The target is a lipid A deacylase of the LpxR family from Sphingobacterium.

Target sequence: MLFKINRFICRFSIGFVVFTMFLSSAFSQERLPHLLEFQSDNDVYLMNGQDRYYTNGLIVTYSVPLQQKSDRRTDILSFQLGHQLYNGIEVQAGNSLYWDRPSTAYLFLNGEFQRVYGDEWVWTAKAEVNVIGKGAKGKEVQKYVHRLLSMYEVESWASELNTSVGADVESKLSKKIWRSTSNKLELSGGGTLRAGMAFSHASAQVTLRFGKLADYYTSHFTKTGGFLNTDNEYYLFYTPSYTYQLYNATIQGGPFSRDKQKFYEIEPYIMKHYIGGAWSNRKIYVDAGFVFNTKEGKKMYSNHQYGTIRLGLRF

Starting minibinder sequence: MIFLISLLIQIKQQRKQELAYRLYKKGKISGEEFDAYLRAYNDGDATPEEIEYFDKLFKKYFGEEE

Modelled complex:
Amino acid sequence: MLFKINRFICRFSIGFVVFTMFLSSAFSQERLPHLLEFQSDNDVYLMNGQDRYYTNGLIVTYSVPLQQKSDRRTDILSFQLGHQLYNGIEVQAGNSLYWDRPSTAYLFLNGEFQRVYGDEWVWTAKAEVNVIGKGAKGKEVQKYVHRLLSMYEVESWASELNTSVGADVESKLSKKIWRSTSNKLELSGGGTLRAGMAFSHASAQVTLRFGKLADYYTSHFTKTGGFLNTDNEYYLFYTPSYTYQLYNATIQGGPFSRDKQKFYEIEPYIMKHYIGGAWSNRKIYVDAGFVFNTKEGKKMYSNHQYGTIRLGLRF
Amino acid sequence: MIFLISLLIQIKQQRKQELAYRLYKKGKISGEEFDAYLRAYNDGDATPEEIEYFDKLFKKYFGEEE
């Protein structure tokens, strides 16, 4: 008993000291060129008892501004590491036994260049390497998360895809479309093109924000916040998006994999609704919300939803 | 307006999908019936006879056609 208590106190004390030292350093800086973001997605956050399809996502992003001039153009370089889990349900129809989608993780590492223009355009280009299937360790990560949260183990991994390594590129272009004279309401929107071995698709999205908004060019919404000494923000947001999907390796398997299963077809059109709230100051931001998706695969029996929380720390 | 209507339609569709799944899990419908529901309602391939059958089934168990 005493040995276990001492180990716990030691680990907690070391973690607290490291976190305190990190936080103190971040708050003492006059300029905050670093941004570290943590994102957690989970369908349990809706508390409706569903644990299927996109069940868990953990994403960490590190961003820095590149050399900036006074011309109101901000270039930002970001690196993102993420892990997302997908699970299906088993259906027995007479003598047929099938999963309505395969189980897999999607592990990715990407680099992103973002340019925020003073005339309120945002351009983003991303290059990514990724792993799907057994090599992405989805079963192991899910087991660990479920043990940490004292949850029962999910037994859907029988349909796990074989390992496939891939590369993807993506480009996004967005613009502020309109902002009310009171500065409380803003409409922005744009499109995304992705070509890759994991995903290929084209999307269009708009965002309506309502609340206390900083200028679009200096907002945390455009990732420029603490780099440009932005005022505090808080707002509600709604982002509907529509996607034409050409390829989804989490359903179809990798393009060079023996998992090319004719049984699994993708839905060509996906509608997504993202509703939430955000708060930020110069050093910290938090957003949270819910995402409602139509199904991504034709054999999937239902649309689905998940909750998402993001924390950003500038230092 | 139009996006809010889209969201409401999507939520209603999901409620029916979830009710069909619950009926399957409870053994009230077979896996073949559940799979036919997927083709009929999710994919838009339903015949008038299939629509009537599943509407009666949902009304019987849940009173679903508000």
């Amino acid at each position: 008993m005493l040995f276990k208590i001492n180990r716990f106190i030691c680990r907690f004390s070391i973690g607290f000291v490291v976190f305190t030292m990190f936080l103190s350093s971040a708050f003492s800086q006059e300029r905050l060129p670093h941004l570290l973001e943590f994102q957690s997605d989970n369908d349990v956050y809706l508390m409706n008892g569903q644990d299927r399809y996109y069940t868990n996502g953990l994403i960490v992003t590190y961003s820095v501004p590149l050399q900036q001039k006074s011309d109101r153009r901000t270039d930002i370089l970001s690196f993102q590491l993420g892990h997302q889990l997908y699970n299906g349900i088993e259906v027995q129809a007479g003598n047929s036994l099938y999963w309505d989608r395969p189980s897999t993780a999607y592990l990715f590492l990407n680099g992103e260049f973002q340019r925020v223009y003073g005339d309120e355009w945002v351009w983003t280009a991303k290059a990514e390497v990724n792993v799907i299937g057994k090599g992405a360790k989805g079963k192991e990560v899910q087991k660990y998360v479920h043990r940490l949260l004292s949850m029962y183990e999910v037994e859907s991994w029988a349909s796990e895809l074989n390992t496939s390594v891939g590369a993807d590129v993506e480009s996004k272009l967005s613009k502020k479309i309109w902002r009310s004279t009171s500065n409380k309401l803003e409409l922005s929107g744009g499109g995304t093109l992705r070509a890759g071995m994991a995903f290929s698709h084209a999307s269009a999205q708009v965002t309506l924000r309502f609340g206390k908004l900083a200028d679009y060019y200096t907002s945390h919404f455009t990732k420029t916040g603490g780099f440009l000494n932005t005022d505090n923000e808080y707002y509600l947001f709604y982002t509907p998006s529509y996607t034409y999907q050409l390829y989804n390796a989490t359903i179809q398997g990798g393009p060079f994999s023996r998992d090319k299963q004719k049984f699994y077809e993708i839905e060509p059109y996906i509608m997504k609704h993202y509703i939430g709230g955000a708060w930020s100051n110069r050093k910290i931001y938090v957003d949270a919300g819910f995402v409602f998706n139509t199904k991504e695969g034709k054999k999937m029996y239902s649309n689905h939803q998940y909750g998402t929380i993001r924390l950003g720390l500038r230092f | 307006m139009i996006f809010l209507i889209s969201l409401l339609i999507q939520i209603k569709q999901q409620r029916k999908q979830e009710l069909a799944y619950r009926l399957y899990k409870k053994g009230k419908i077979s896996g073949e019936e559940f799979d036919a529901y997927l083709r009929a309602y999710n994919d838009g391939d339903a015949t008038p006879e299939e629509i009537e059958y599943f509407d009666k089934l949902f009304k019987k168990y849940f009173g679903e056609e508000e």

All structures here are predicted, and every reported effect comes from a computed assessment of the interface rather than from a measurement.

What happens when F34L trades an aromatic ring in the binder's second helix for a smaller aliphatic side chain? The candidate ranks about the same as the starting design, which remains the current lead. Phe34 rests against the target's Val91 and Tyr301, whereas leucine finds no steady partner, and hydrogen bonds from binder Gln14 and Glu18 also disappear. The contacts do not explain why these losses cost so little.

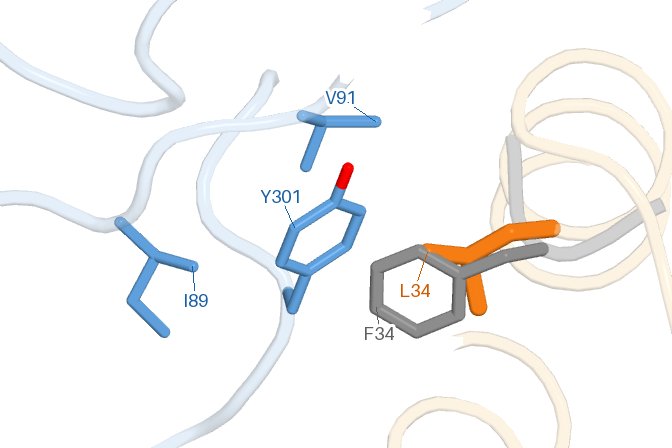
F34L near target Ile89, Val91 and Tyr301, with the old side chain in gray, the new one in orange and target residues in blue. Each close-up shows one of several predicted models, with close polar atoms joined by dashes; the text follows the consensus of the predictions, so the two can differ.

How does the first helix respond to Q10F? Predicted binding is far weaker. Binder Gln10 hydrogen-bonds to the backbone of target Phe292 and lies against Thr294, but with phenylalanine the binder cannot be placed reliably. A plausible reading is that the ring is too bulky here, besides being unable to replace the amide's hydrogen bond.

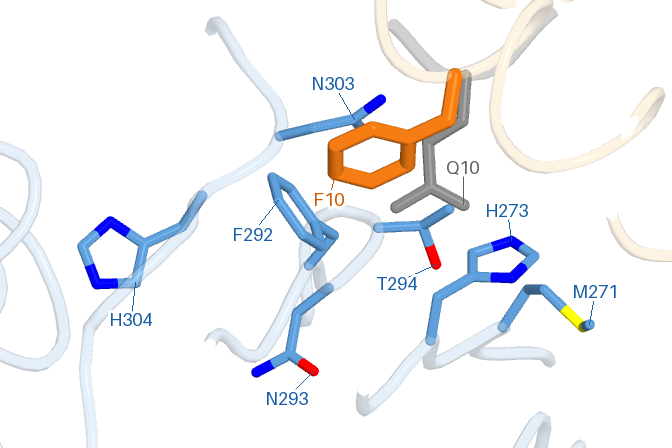
Q10F, with target residues including Phe292, Thr294 and Asn303.

What does reversing a charge in the second helix with E32K do? This candidate is expected to be a weaker binder. Glu32 sits against target Ala93 and Gly94, while lysine only grazes Gln92, and the hydrogen bond from binder Asp35 to target Tyr98 is lost. The poorer fit may matter more than the charge itself.

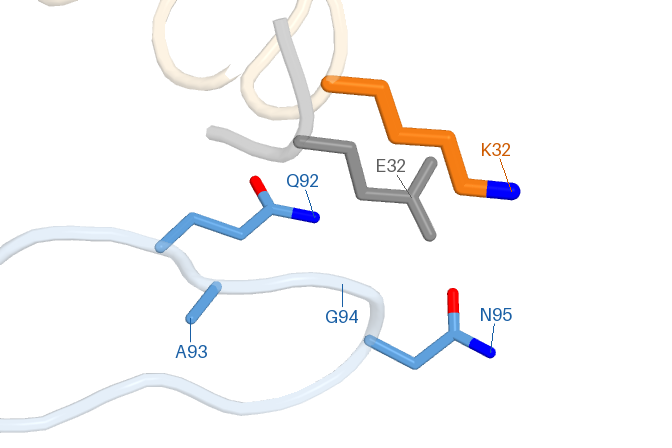
E32K beside target Gln92, Ala93, Gly94 and Asn95.

And if Q10T puts a short, polar side chain in the first helix? The design ranks lower than the current lead. Thr10 makes a backbone hydrogen bond with target Asn303 but gives up glutamine's contacts with Phe292 and Thr294. Elsewhere, binder Ser6 gains a hydrogen bond to target His273, and binder Glu18 loses one to target Gln50. In this setting, the gains apparently fall short of the losses.

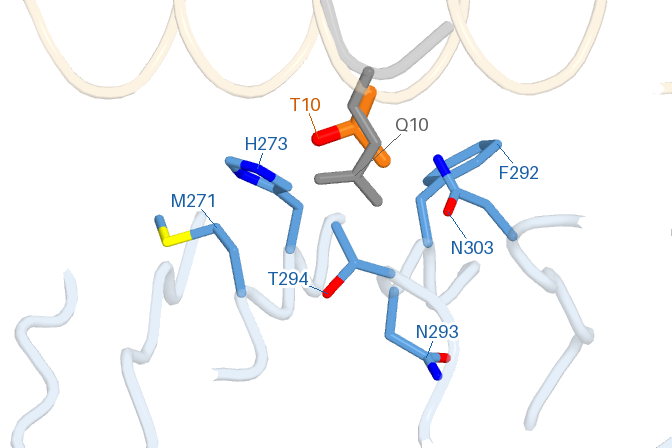
Q10T among target residues including His273, Phe292, Thr294 and Asn303.

Does it matter if D55E lengthens an acidic side chain in the third helix? The candidate is predicted to bind more weakly. Neither residue has a lasting contact with the target, yet binder Glu32 loses its packing against target Ala93, and binder Asp35 its bond to target Tyr98. The effect is presumably indirect, by a route the contacts do not reveal.

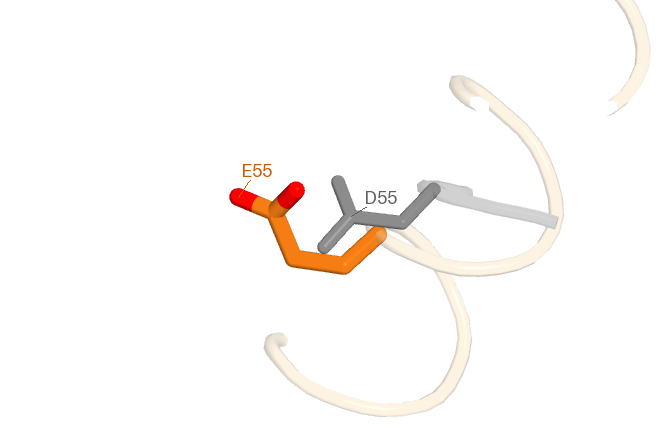
D55E, with no target residue near enough to be drawn.

Back at position 34, how does F34P fare? Predicted binding is weaker. Proline still meets target Tyr301 but no longer Val91. Binder Gln10 gains a hydrogen bond to target His273, while binder Gln17 and Asn42 lose their contacts with Tyr301, and Asp35 its bond to target Tyr98. Since leucine is tolerated here without any steady contact, proline's tendency to distort a helix is a likelier cause than the missing ring.

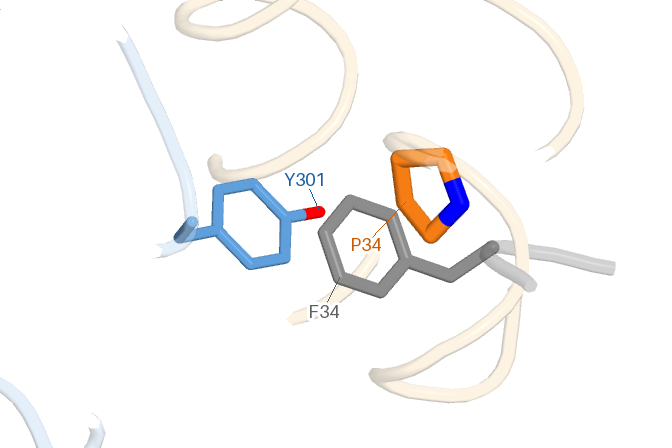
F34P near target Tyr301, with the old binder laid onto the new pose.

What follows from E18K, a charge reversal in the first helix? The ranking is essentially unchanged, and the substitution is not kept. Glu18 forms a salt bridge with target Arg52 and a hydrogen bond with Gln50, whereas lysine merely brushes target Asn48, Ser302 and Gln305. The salt bridge seems to contribute little, as can happen when water competes for charged groups.

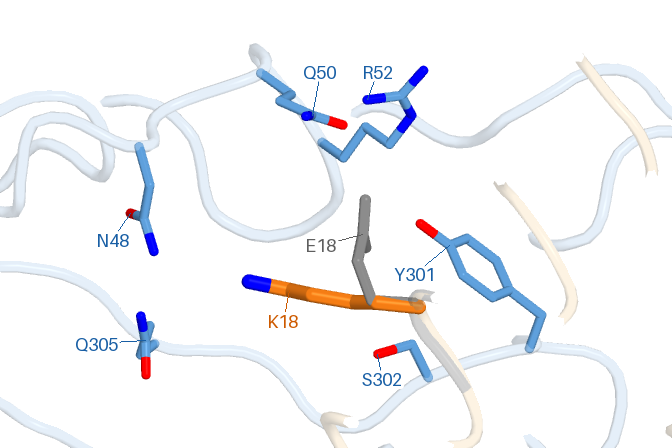
E18K, with target residues including Asn48, Gln50 and Arg52.

One helical turn away, what comes of swapping an amide for a hydrophobic group with Q14L? This candidate is predicted to bind more tightly and becomes the current lead. Gln14 hydrogen-bonds to target Gln305 and the backbone of Asn303; leucine instead lies along Asn303, His304 and Gln305. Even polar residues offer carbon surface, and covering it may be worth more than those bonds. Contacts also shift elsewhere: binder Ser6 bonds to target His273, and binder Asp35 packs against and bonds to target Tyr301, which loses its packing with binder Gln17 and Tyr21.

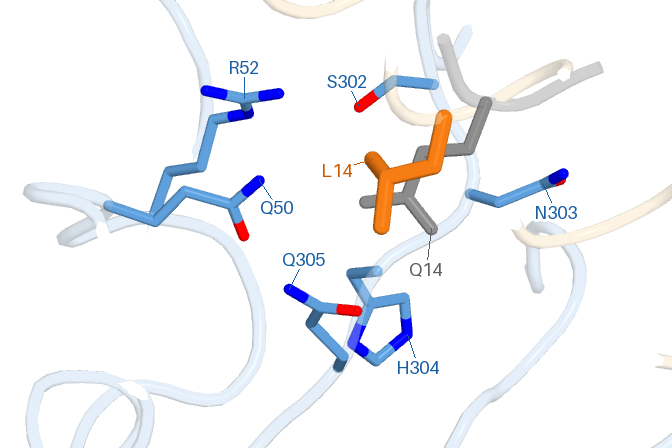
Q14L alongside target residues including Asn303, His304 and Gln305.

With Leu14 in place, what does S6H bring? Predicted binding stays about level, so serine is retained. Both side chains hydrogen-bond to target His273. Histidine also leans on target Met271, and binder Leu4 reaches target Tyr238, but these extra contacts bring no evident benefit.

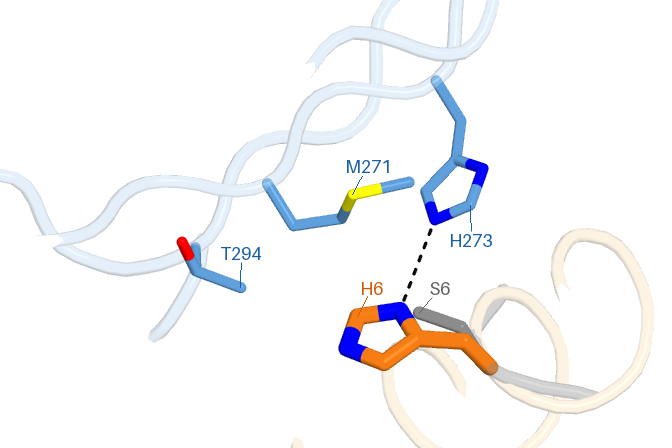
S6H near target Met271, His273 and Thr294.

Does adding a negative charge to the first helix through Q13E change anything? The candidate ranks alongside the current lead, which stays as it is. Glutamine and glutamate each hydrogen-bond to target Asn303, probably because they have similar reach and both can accept such a bond.

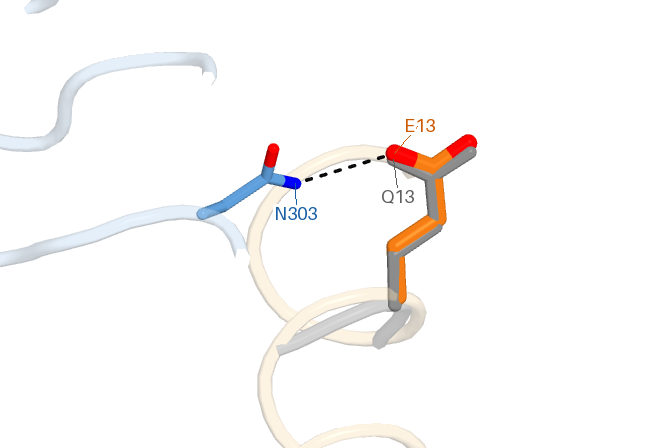
Q13E next to target Asn303.

How does Q10T fare when made on the design carrying Leu14? Predicted binding is stronger, and the current lead now holds both substitutions. In this background, Gln10 already has a backbone hydrogen bond with target Asn303. Threonine keeps it, and exchanges the bond to Phe292 and the contact with Thr294 for packing against Phe292 and Asn293. Binder Phe3 gains contact with target Val206, while binder Leu7 adds a backbone hydrogen bond with target His273 and packing against Ile275. The same substitution ranks lower alongside Gln14, so its value depends on position 14; perhaps leucine seats the helix in a way that suits a shorter neighbour.

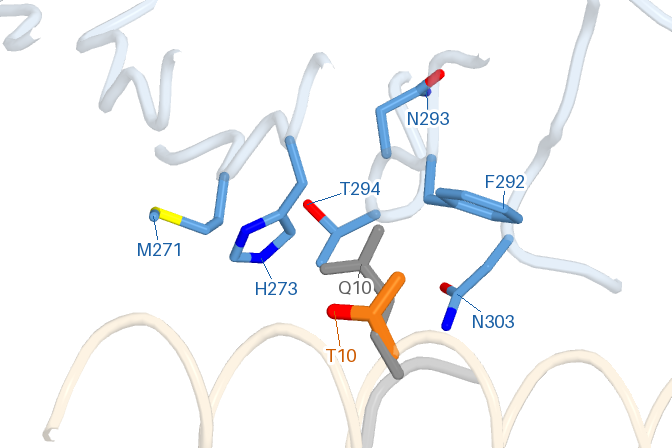
Q10T in the Leu14 design, with target residues including Phe292, Asn293 and Asn303.

What about E64D, which shortens a loop side chain near the binder's end? There is no appreciable change in predicted binding, and it is not carried forward. Neither acid engages the target steadily, which fits the neutral result.

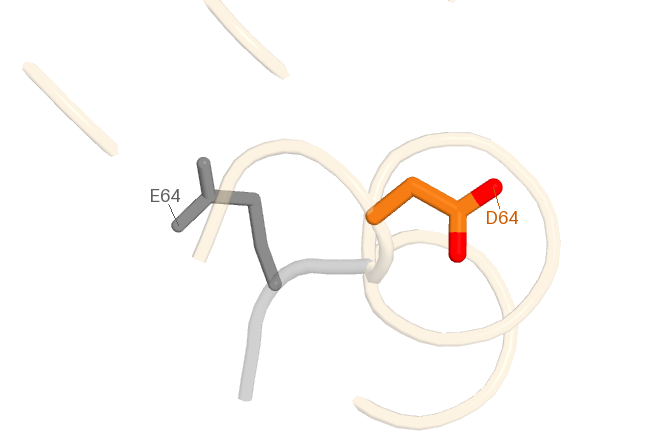
E64D, with the old binder laid onto the new pose and no target residue close enough to draw.

What if E32L removes a charge from the second helix? The candidate is expected to bind about as well as the current lead, so Glu32 stays. Glutamate touches target Ala93 and here hydrogen-bonds to the backbone of Gly94, while leucine nestles against both. Taken with the lysine result, this suggests that contact with that patch counts for more than a negative charge.

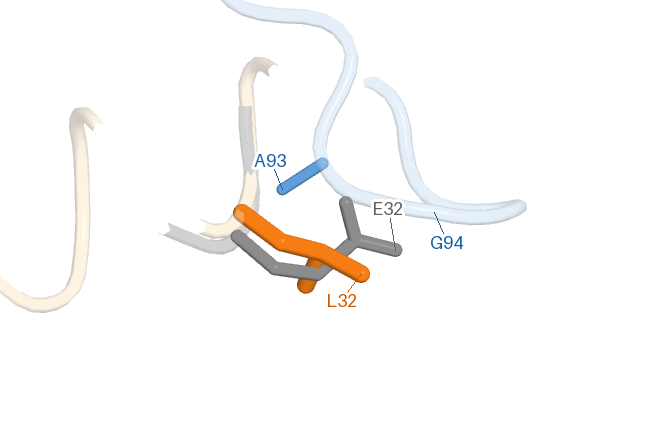
E32L beside target Ala93 and Gly94.

How does a larger hydrophobic side chain in the first helix, I11F, perform? It ranks lower and is dropped. Isoleucine and phenylalanine both lie against target Phe292, so the contacts alone do not explain the difference; the rigid ring may simply fit less comfortably.

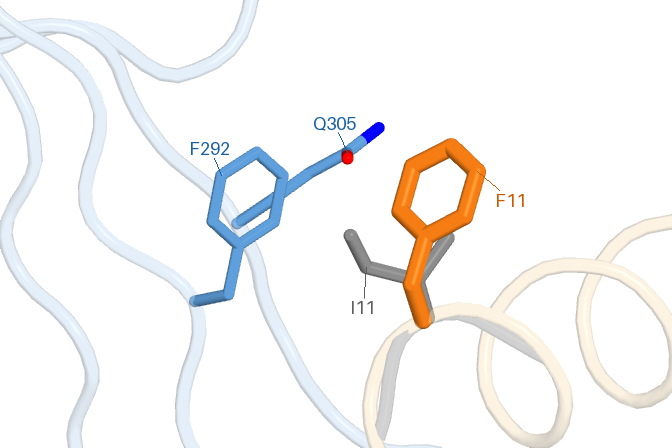
I11F near target Phe292 and Gln305.

The best design overall carries Q14L and Q10T. It ranks far higher than the starting design, and its interface is predicted with confidence.

Final sequence: MIFLISLLITIKQLRKQELAYRLYKKGKISGEEFDAYLRAYNDGDATPEEIEYFDKLFKKYFGEEE

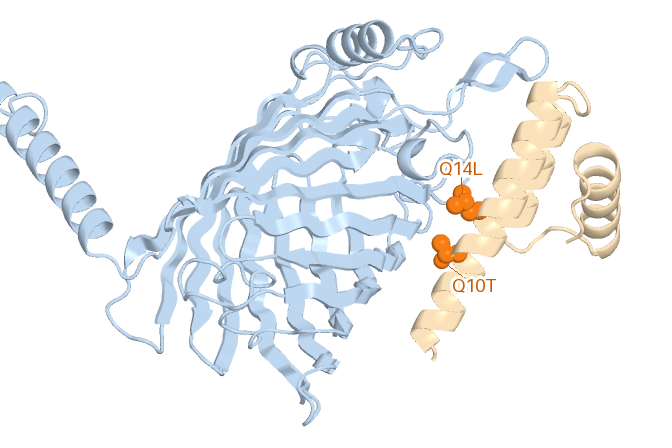
The whole final complex, with the target in pale blue, the binder in pale orange and the side chains changed by Q10T and Q14L as orange spheres.

For this target, the predictions favor a first helix that lays hydrophobic side chains on the target's strands. Binder Phe3 covers target Val206, Tyr238, Pro240 and Met271, binder Leu7 and Ile11 meet target Phe292, and binder Leu14 spans target Asn303 to Gln305. A compact threonine is favored at position 10, but only with Leu14 present. Binder Ser6, Gln13 and Gln17 supply hydrogen bonds, the first to target His273 and the other two to Asn303. On the second helix, Phe34, Asp35, Leu38, Arg39 and Asn42 surround target Tyr301, although of these only position 34 is tested.

The predictions tolerate histidine at binder position 6, glutamate at 13, lysine at 18, and leucine at 32 or 34. They disfavor phenylalanine at 11 and especially at 10, lysine at 32, proline at 34, and glutamate at 55, even though that position lies off the interface.